An arginine projects from a helix at the centre of the binding site on a bacterial DUF3303 domain-containing protein, within reach of both chains of an antibody Fv. All structures and outcomes here are computed predictions, and real binding may differ.

Target sequence: MKYMIIERYRPGRVKEIYERFDAKGRMMPEGVKYIGSWINTDVTVCYQLMESDSEEKLQEWIRCWSDLVDFEIVPVISSATARGKVFTK

Starting Fv: VH: DVQLQESGPSLVKPSQTLSLTCSVTGDSSTRRNWSWIRKFPGNRLEYMGYVTYRGFTGYNPSLKSRISITRDTSKNQYYLDLNSVTTEDTATYYCANFSLHYWGQGTLVTVSA VL: DIVLTQSPATLSVTPGNSVSLSCRASQSVKFPLHWYQQKSHESPRLLIKFADELESGIPSRFSGSGSGTDFTLSINSVETEDFGMYFCQQLGGSSVTFGGGTKLEIK

The two are predicted to dock like this:
């Protein structure tokens, strides 16, 4: 399943986030796939598209960052899938 | 400052349900995940599980048939229920945040007849 | 499940000397291994996160190292306030596990 992850960097922690990323990578467990990410121009919020086999695996990844980042998890589908869902009920 | 406080009975009889409350202050976010951990006599720590702000739960497989972790976000409270307790469930119970940086002070629960 | 084995179970040390505490994982733990201190009648206190990151407010005499399956907590010049229990911990979903602990006591 695909998830849009909204990552809100905790105040004052942005350098520590990038230092950990540079040293340790994203720390993705098996079954979690990074697709792409975009950061707002102030570098306070990251919008990251992920794919995961389960929310449990996604939470395993989130736990590695939850000391520095506040997460919002939004399950997402494609626009084409959404249209099909709306009109085939 | 985030503060966590466990509350509940200190004595529970075998076969009953152990029920504890974690009250969180100093954190106004509605998007936090919270954990329960226990420490047995002899200093062994066991992670029990977590509940997410969306209501998803992850439980230690050894407890999965007996454990329930729930939340009341309006009160900023999180609850542990452990069914069918035995004397082997005697432990100090802690709540903590998801990354395990902030821990409550712990509450000792004794299971005995 | 990843089993964390800590050694020694008890370590006696004279204040001022340096010690190393070992944590071995049953399978590779990349980075999410943490070290905690717990003194009598207190909650666990985070010392080292992700194997080698010193937590804010923790004295610089504490350090962590290791990767894969072998991890070490080092304390340079042990002080009397350092005596107590030390636990390693790994993070992973609902499979979070702790080591059995090392008791650091005065010689």
């Amino acid at each position: 399943m695909k998830y849009m992850i909204i990552e809100r960097y905790r105040p004052g922690r942005v350098k520590e986030i990038y230092e950990r990323f540079d040293a340790k990578g994203r720390m993705m467990p098996e079954g979690v796939k990074y697709i792409g990410s975009w950061i707002n121009t102030d570098v306070t919020v990251c919008y990251q598209l992920m794919e995961s086999d389960s929310e449990e695996k996604l939470q395993e990844w989130i736990r590695c960052w939850s000391d520095l980042v506040d997460f919002e998890i939004v399950p997402v589908i494609s626009s084409a899938t959404a249209r099909g869902k709306v009109f085939t009920k | 400052d985030v503060q966590l406080q466990e509350s509940g009975p200190s004595l529970v009889k075998p076969s009953q349900t152990l029920s504890l409350t974690c009250s969180v202050t100093g954190d106004s976010s509605t998007r936090r995940n919270w954990s329960w951990i226990r420490k047995f006599p002899g200093n062994r720590l066991e992670y029990m599980g977590y509940v997410t702000y969306r209501g998803f739960t992850g439980y230690n497989p050894s407890l999965k048939s007996r454990i329930s972790i729930t939340r009341d976000t309006s009160k900023n409270q999180y609850y542990l229920d452990l069914n069918s307790v035995t004397t082997e469930d005697t432990a100090t119970y802690y709540c903590a945040n998801f990354s395990l940086h902030y821990w409550g002070q712990g509450t000792l629960v004794t299971v005995s007849a | 499940d990843i089993v964390l084995t800590q050694s020694p179970a008890t370590l006696s040390v004279t204040p001022g000397n340096s010690v190393s505490l070992s944590c071995r994982a049953s399978q590779s733990v990349k980075f999410p291994l943490h070290w905690y201190q717990q003194k009598s009648h207190e909650s666990p206190r985070l010392l080292i996160k992700f194997a080698d990151e010193l937590e804010s407010g923790i004295p610089s005499r504490f350090s962590g190292s290791g990767s894969g399956t072998d991890f070490t907590l080092s304390i340079n010049s042990v002080e009397t306030e350092d005596f107590g229990m030390y636990f390693c911990q790994q993070l992973g979903g609902s499979s979070v596990t702790f080591g059995g602990g090392t008791k650091l006591e005065i010689k």

Binder residues carry H: (heavy chain) or L: (light chain), target residues have no prefix, and numbering is sequential along each chain. Initially the central arginine, Arg63, meets H:Tyr47, H:Phe98, L:Leu91 and L:Val96. The heavy chain also covers Glu55, Glu56, Gln59 and the strand from Asp70 to Pro75, while the light chain faces Arg20, Lys24, Met27 and Cys64.

Should threonine in place of H:Phe98, leucine in place of L:Phe50 and tyrosine in place of L:Ser94 be adopted, the target is predicted to be held about equally tightly. Threonine gives up the ring's packing on Gln59 and Ile62 and only grazes Arg63, and leucine loses Cys64. The tyrosine rests against Glu56, which may compensate. The starting design is retained.

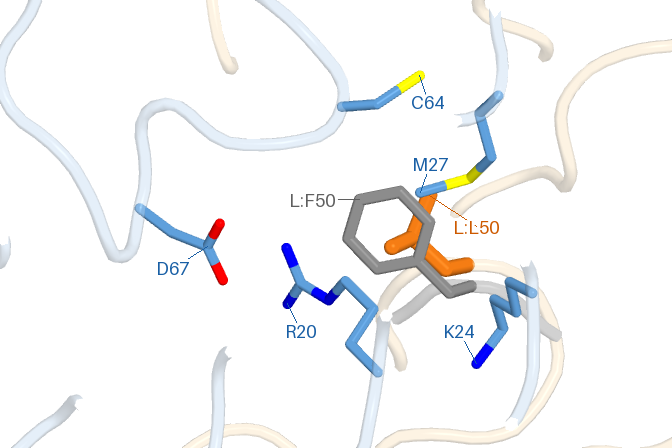
Leucine in place of L:Phe50 near Arg20, Lys24, Met27 and Cys64, with the old side chain gray, the new one orange and target residues blue. In every panel, a dashed line is a polar contact in that particular model; the discussion ignores those that don't recur across predictions.

Between the starting design and a mutant with glutamine in place of H:Thr52, asparagine in place of H:Phe56, aspartate in place of L:Phe31 and tryptophan in place of L:Gly93, the better predicted binder is the starting design, by far. The original residues contact Gln59, Glu55 and Glu56, Lys24 and Met27, and marginally Glu60, respectively. The mutant cannot be placed reliably on the target, so its contacts offer no explanation.

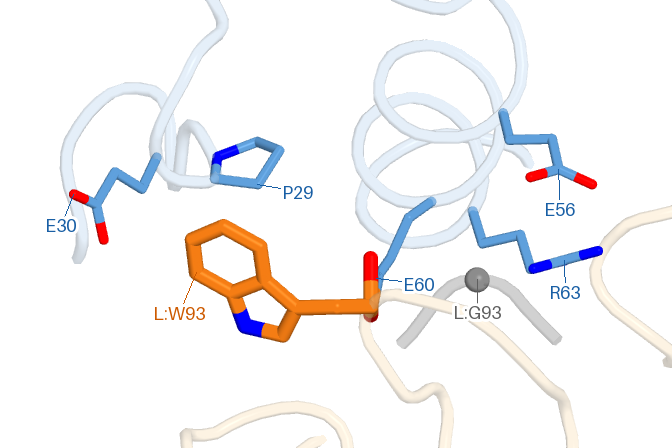
Tryptophan in place of L:Gly93, with Glu56, Glu60 and Arg63.

With leucine in place of H:Gly58 and tyrosine in place of L:Phe31, interaction with the target is expected to be favoured. Leucine lies against Glu56, where glycine makes no lasting contact, and H:Tyr50 gains packing on Arg63. The new tyrosine keeps Lys24 but loses Met27. Added surface against Glu56 is a plausible cause, although neither substitution is tested alone. Both are carried forward.

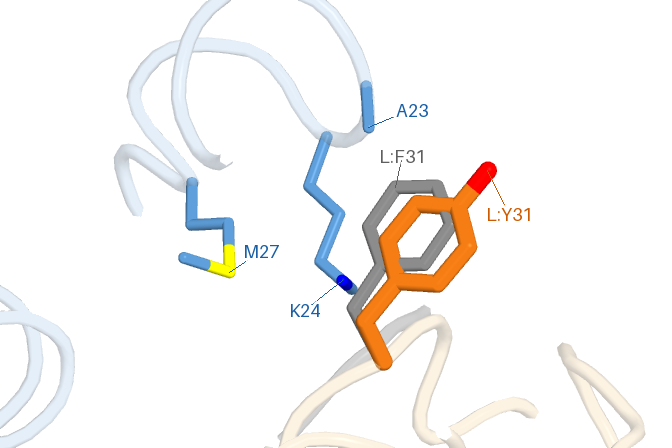
Tyrosine in place of L:Phe31, with Ala23, Lys24 and Met27.

The mutant with tyrosine in place of H:Arg31, arginine in place of L:Gly92 and leucine in place of L:Val96 is predicted to perform on a par with the best design so far. Tyrosine trades a salt bridge to Glu72 for a hydrogen bond and adds packing on Phe71. Leucine firms up a marginal contact with Arg63, and neither residue at L:92 engages the target. Gains and losses may cancel, and the mutant is set aside.

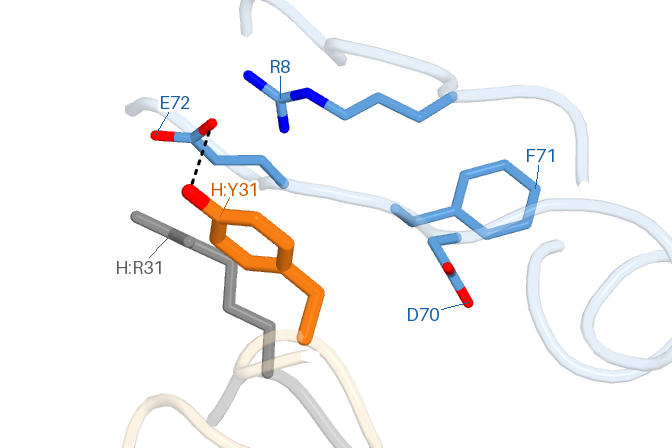
Tyrosine in place of H:Arg31, with Arg8, Asp70, Phe71 and Glu72.

Predicted binding with tyrosine in place of H:Arg31 and leucine in place of both L:Pro32 and L:Val96 improves. Here H:31 leaves Glu72 for Arg10, while H:Thr30 gains hydrogen bonds to Arg10 and packing on Asp70. H:Arg32 no longer sits near Arg10, which may ease repulsion. L:Leu96 again lies against Arg63, whereas L:Leu32 only brushes Met27 and the proline's former partner, Cys64. The previous mutant differs only at L:32 and L:92, but local contacts there do not explain the gain. All three substitutions are kept.

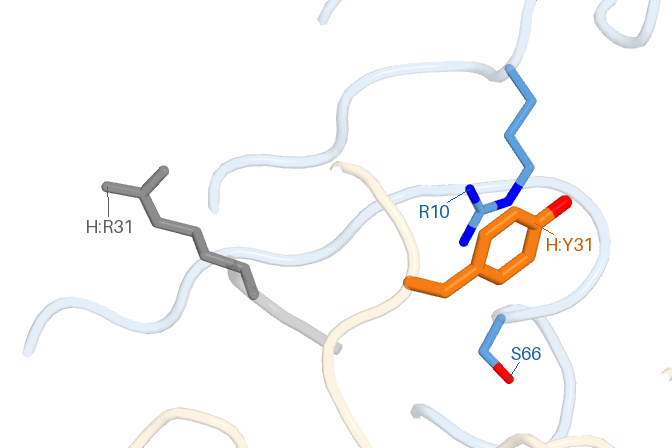
Tyrosine in place of H:Arg31, with Arg10 and Ser66 and the old binder overlaid on the new pose.

Should proline in place of H:Arg54, isoleucine in place of H:Phe56 and histidine in place of L:Gly93 be adopted, the target is predicted to be held far more weakly. Proline loses the arginine's salt bridge to Glu55, its hydrogen bond to the Ile73 backbone and its packing on Ile73 and Pro75. Isoleucine keeps Glu55 but not Glu56, and histidine, like glycine, just skims Glu60. Losing a side chain that spans helix and strand probably contributes, and the mutant is dropped.

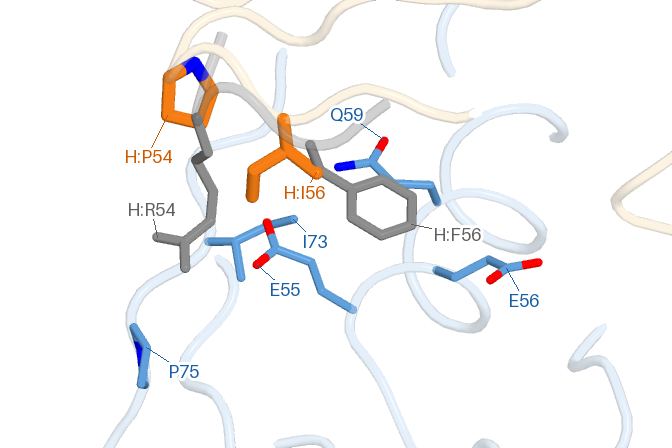
Proline in place of H:Arg54 and isoleucine in place of H:Phe56, with Glu55, Glu56, Ile73 and Pro75.

Between the best design so far and a mutant with lysine in place of H:Tyr53 and leucine in place of H:Phe98, the former is predicted to bind much better and is retained. Lysine replaces neither the tyrosine's packing on Glu72 nor its hydrogen bond to the Ile73 backbone. Leucine holds Arg63 but loses Gln59 and Ile62, and H:Asn33 and H:Tyr50 also release Gln59. Since threonine at H:98 is tolerated in the first mutant, the lysine may be the costlier change.

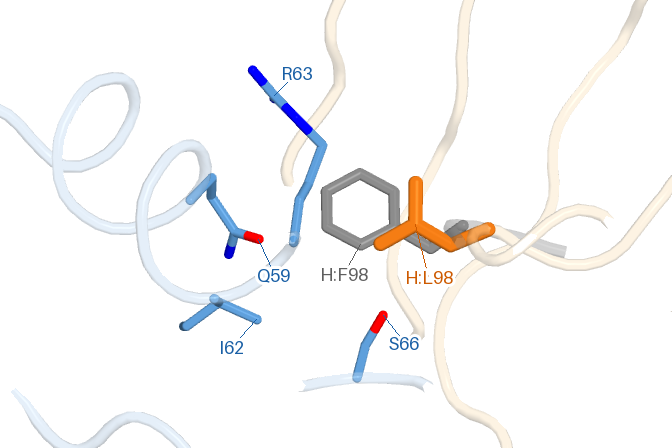
Leucine in place of H:Phe98, with Gln59, Ile62 and Arg63.

With serine in place of H:Tyr31, glycine in place of H:Leu58 and valine in place of L:Leu96, interaction is expected to be disfavoured. Serine loses Arg10 and scarcely reaches Asp70 and Phe71, glycine abandons Glu56, and valine still meets Arg63. This suggests that bulk at one or both heavy-chain positions is useful, and the larger residues stay.

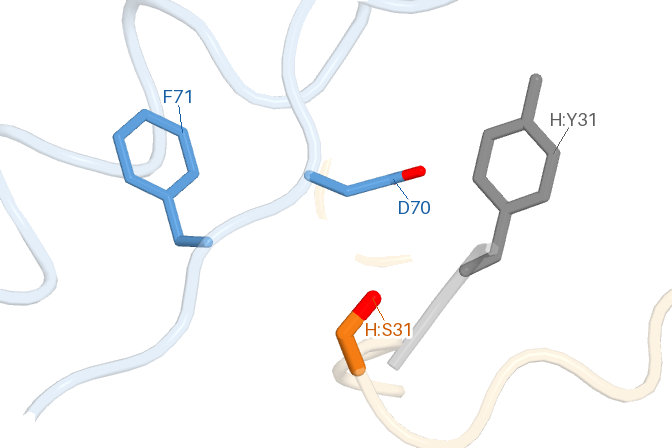
Serine in place of H:Tyr31, with Asp70 and Phe71 and the old binder overlaid on the new pose.

The mutant with glutamine in place of H:Phe56, tryptophan in place of H:His101 and leucine in place of L:Tyr31 is predicted to perform worse than the best design so far. Glutamine only grazes Glu55 and Glu56, whose side chains may suit a flat ring better. Tryptophan adds a contact with Asp67 that histidine lacks in this background, and leucine preserves the one with Lys24. None is adopted.

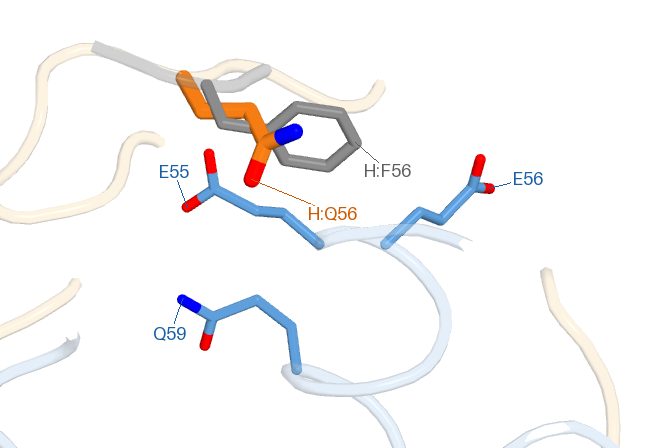
Glutamine in place of H:Phe56, with Glu55, Glu56 and Gln59.

Predicted binding with phenylalanine in place of H:Arg32 and isoleucine in place of H:Ser99 worsens. Phenylalanine removes a positive charge near Arg8 but forfeits the salt bridge to Asp70, leaving a faint contact with Arg10. Isoleucine extends the serine's packing from Asp67 to Ser66, apparently too little to compensate. Both substitutions are discarded.

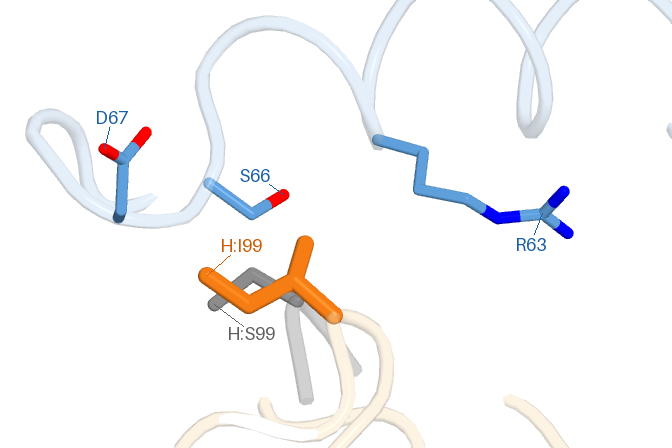
Isoleucine in place of H:Ser99, with Arg63, Ser66 and Asp67.

Should glutamine in place of H:Asn33, valine in place of L:Tyr31, arginine in place of L:Gly92 and leucine in place of L:Ser95 be adopted, the target is predicted to be held more tightly. Glutamine preserves the hydrogen bond to Gln59 and valine the contact with Lys24, while L:92 and L:95 still have no stable partner on the target. H:Tyr31 settles onto Phe71 and Glu72 as H:Thr30 leaves Arg10 and Asp70. That shift also occurs in poorer mutants, so the contacts leave the gain unexplained. This mutant becomes the best design so far.

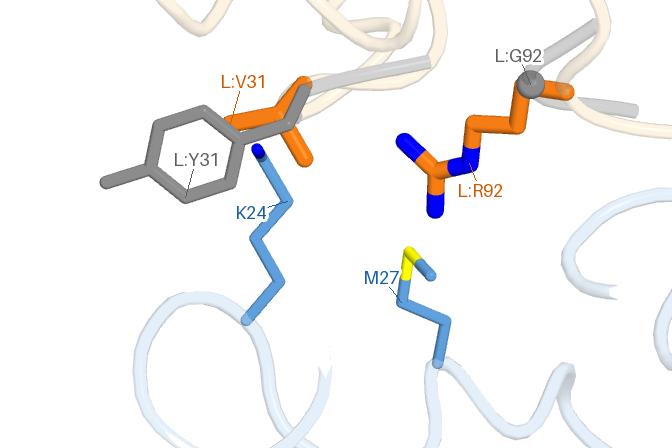
Valine in place of L:Tyr31 and arginine in place of L:Gly92, with Lys24 and Met27.

Between that design and a mutant with glutamine in place of H:Tyr31, isoleucine in place of L:Phe50 and aspartate in place of L:Glu53, the existing design is by far the better predicted binder and is kept. Glutamine loses the hydrogen bond to Glu72 and most of the tyrosine's packing, and isoleucine misses Cys64. Aspartate pairs with Arg20 but no longer with Lys24, suggesting that reach matters here as well as charge.

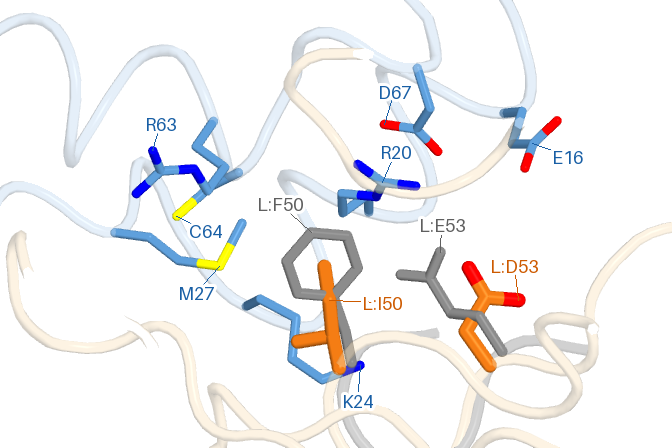
Isoleucine in place of L:Phe50 and aspartate in place of L:Glu53, with Arg20, Lys24, Met27 and Cys64.

With asparagine in place of both H:Gln33 and H:Ser99, and threonine in place of both L:Glu53 and L:Leu91, interaction is expected to be disfavoured. Contacts with Gln59, Asp67 and Arg63 persist, but L:Thr53 cannot form the salt bridges to Arg20 and Lys24, a likely cost. H:Tyr31 also leaves Phe71 and Glu72. The mutant is not kept.

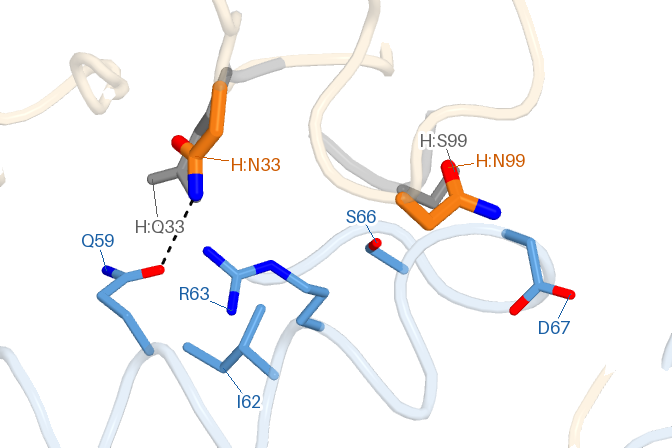
Asparagine in place of H:Ser99 and H:Gln33, with Gln59, Arg63 and Asp67.

The mutant with leucine in place of H:Tyr31 and glutamine in place of H:Thr52 is predicted to perform worse than the best design so far. Leucine still touches Glu72 but loses the hydrogen bond and Phe71. Glutamine exchanges close packing on Gln59 for glancing contacts, and H:Arg54 loses its hydrogen bond to Ile73, perhaps because the longer side chain disturbs the loop. Neither substitution is retained.

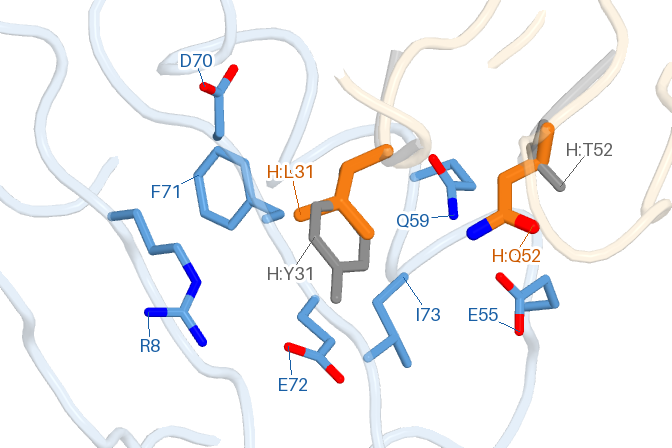
Leucine in place of H:Tyr31 and glutamine in place of H:Thr52, with Gln59, Phe71, Glu72 and Ile73.

Predicted binding with isoleucine in place of both H:Tyr53 and L:Leu32, tryptophan in place of H:Phe98 and leucine in place of L:Phe50 worsens. H:Ile53 loses the hydrogen bond to Ile73. Tryptophan, despite its size, keeps only the packing on Arg63, losing Gln59 and Ile62. L:Leu50 gives up Cys64 but gains a backbone hydrogen bond to Lys24, and L:Ile32 closes on Cys64. These gains appear insufficient, and the mutant is dropped.

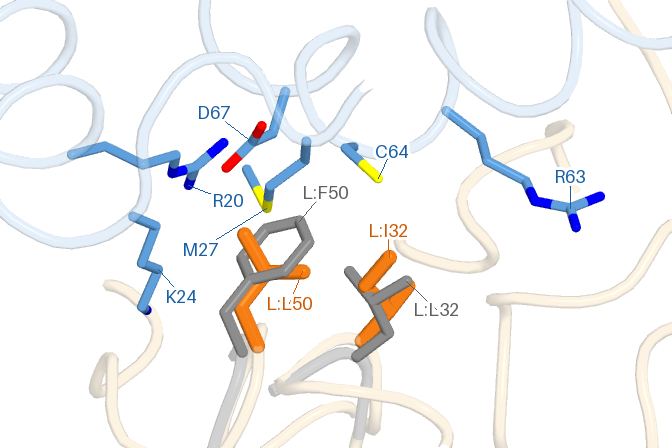
Leucine in place of L:Phe50 and isoleucine in place of L:Leu32, with Arg20, Lys24, Met27 and Cys64.

The best design overall carries H:Tyr31, H:Gln33, H:Leu58, L:Val31, L:Leu32, L:Arg92, L:Leu95 and L:Leu96. It is predicted to bind far better than the starting design, and its interface is modelled with confidence.

Final Fv: VH: DVQLQESGPSLVKPSQTLSLTCSVTGDSSTYRQWSWIRKFPGNRLEYMGYVTYRGFTLYNPSLKSRISITRDTSKNQYYLDLNSVTTEDTATYYCANFSLHYWGQGTLVTVSA VL: DIVLTQSPATLSVTPGNSVSLSCRASQSVKVLLHWYQQKSHESPRLLIKFADELESGIPSRFSGSGSGTDFTLSINSVETEDFGMYFCQQLRGSLLTFGGGTKLEIK

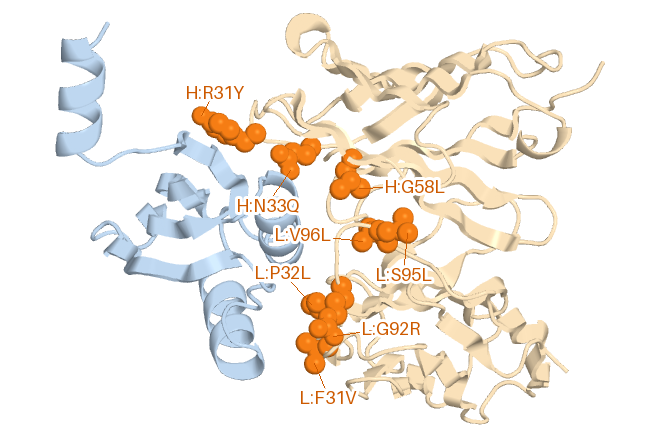
The final complex, with the target pale blue, the binder pale orange and side chains that differ from the start as orange spheres.

Because substitutions are tested in groups, the preferences at single positions are inferences. At the central helix, the predictions favour aromatic and aliphatic packing around Arg63 from H:Tyr50, H:Phe98, L:Leu91 and L:Leu96, with an amide at H:33 and a compact threonine at H:52 against Gln59. Phenylalanine at H:56 covers Glu55 and Glu56, joined on the latter by leucine at H:58. Along the strand, they favour tyrosine at H:31 for Phe71 and Glu72, arginine at H:32 for Asp70, and H:Tyr53 and H:Arg54 for the Ile73 backbone, with H:Arg54 also pairing with Glu55. Opposite Arg20 and Lys24, they favour phenylalanine at L:50 and a glutamate at L:53 long enough to reach both charges, while L:31 need not be aromatic. The changes to avoid, as predicted, are those that remove the salt bridges at H:32, H:54 or L:53, strip the rings from H:31, H:53 or H:56, or lengthen H:52 to glutamine.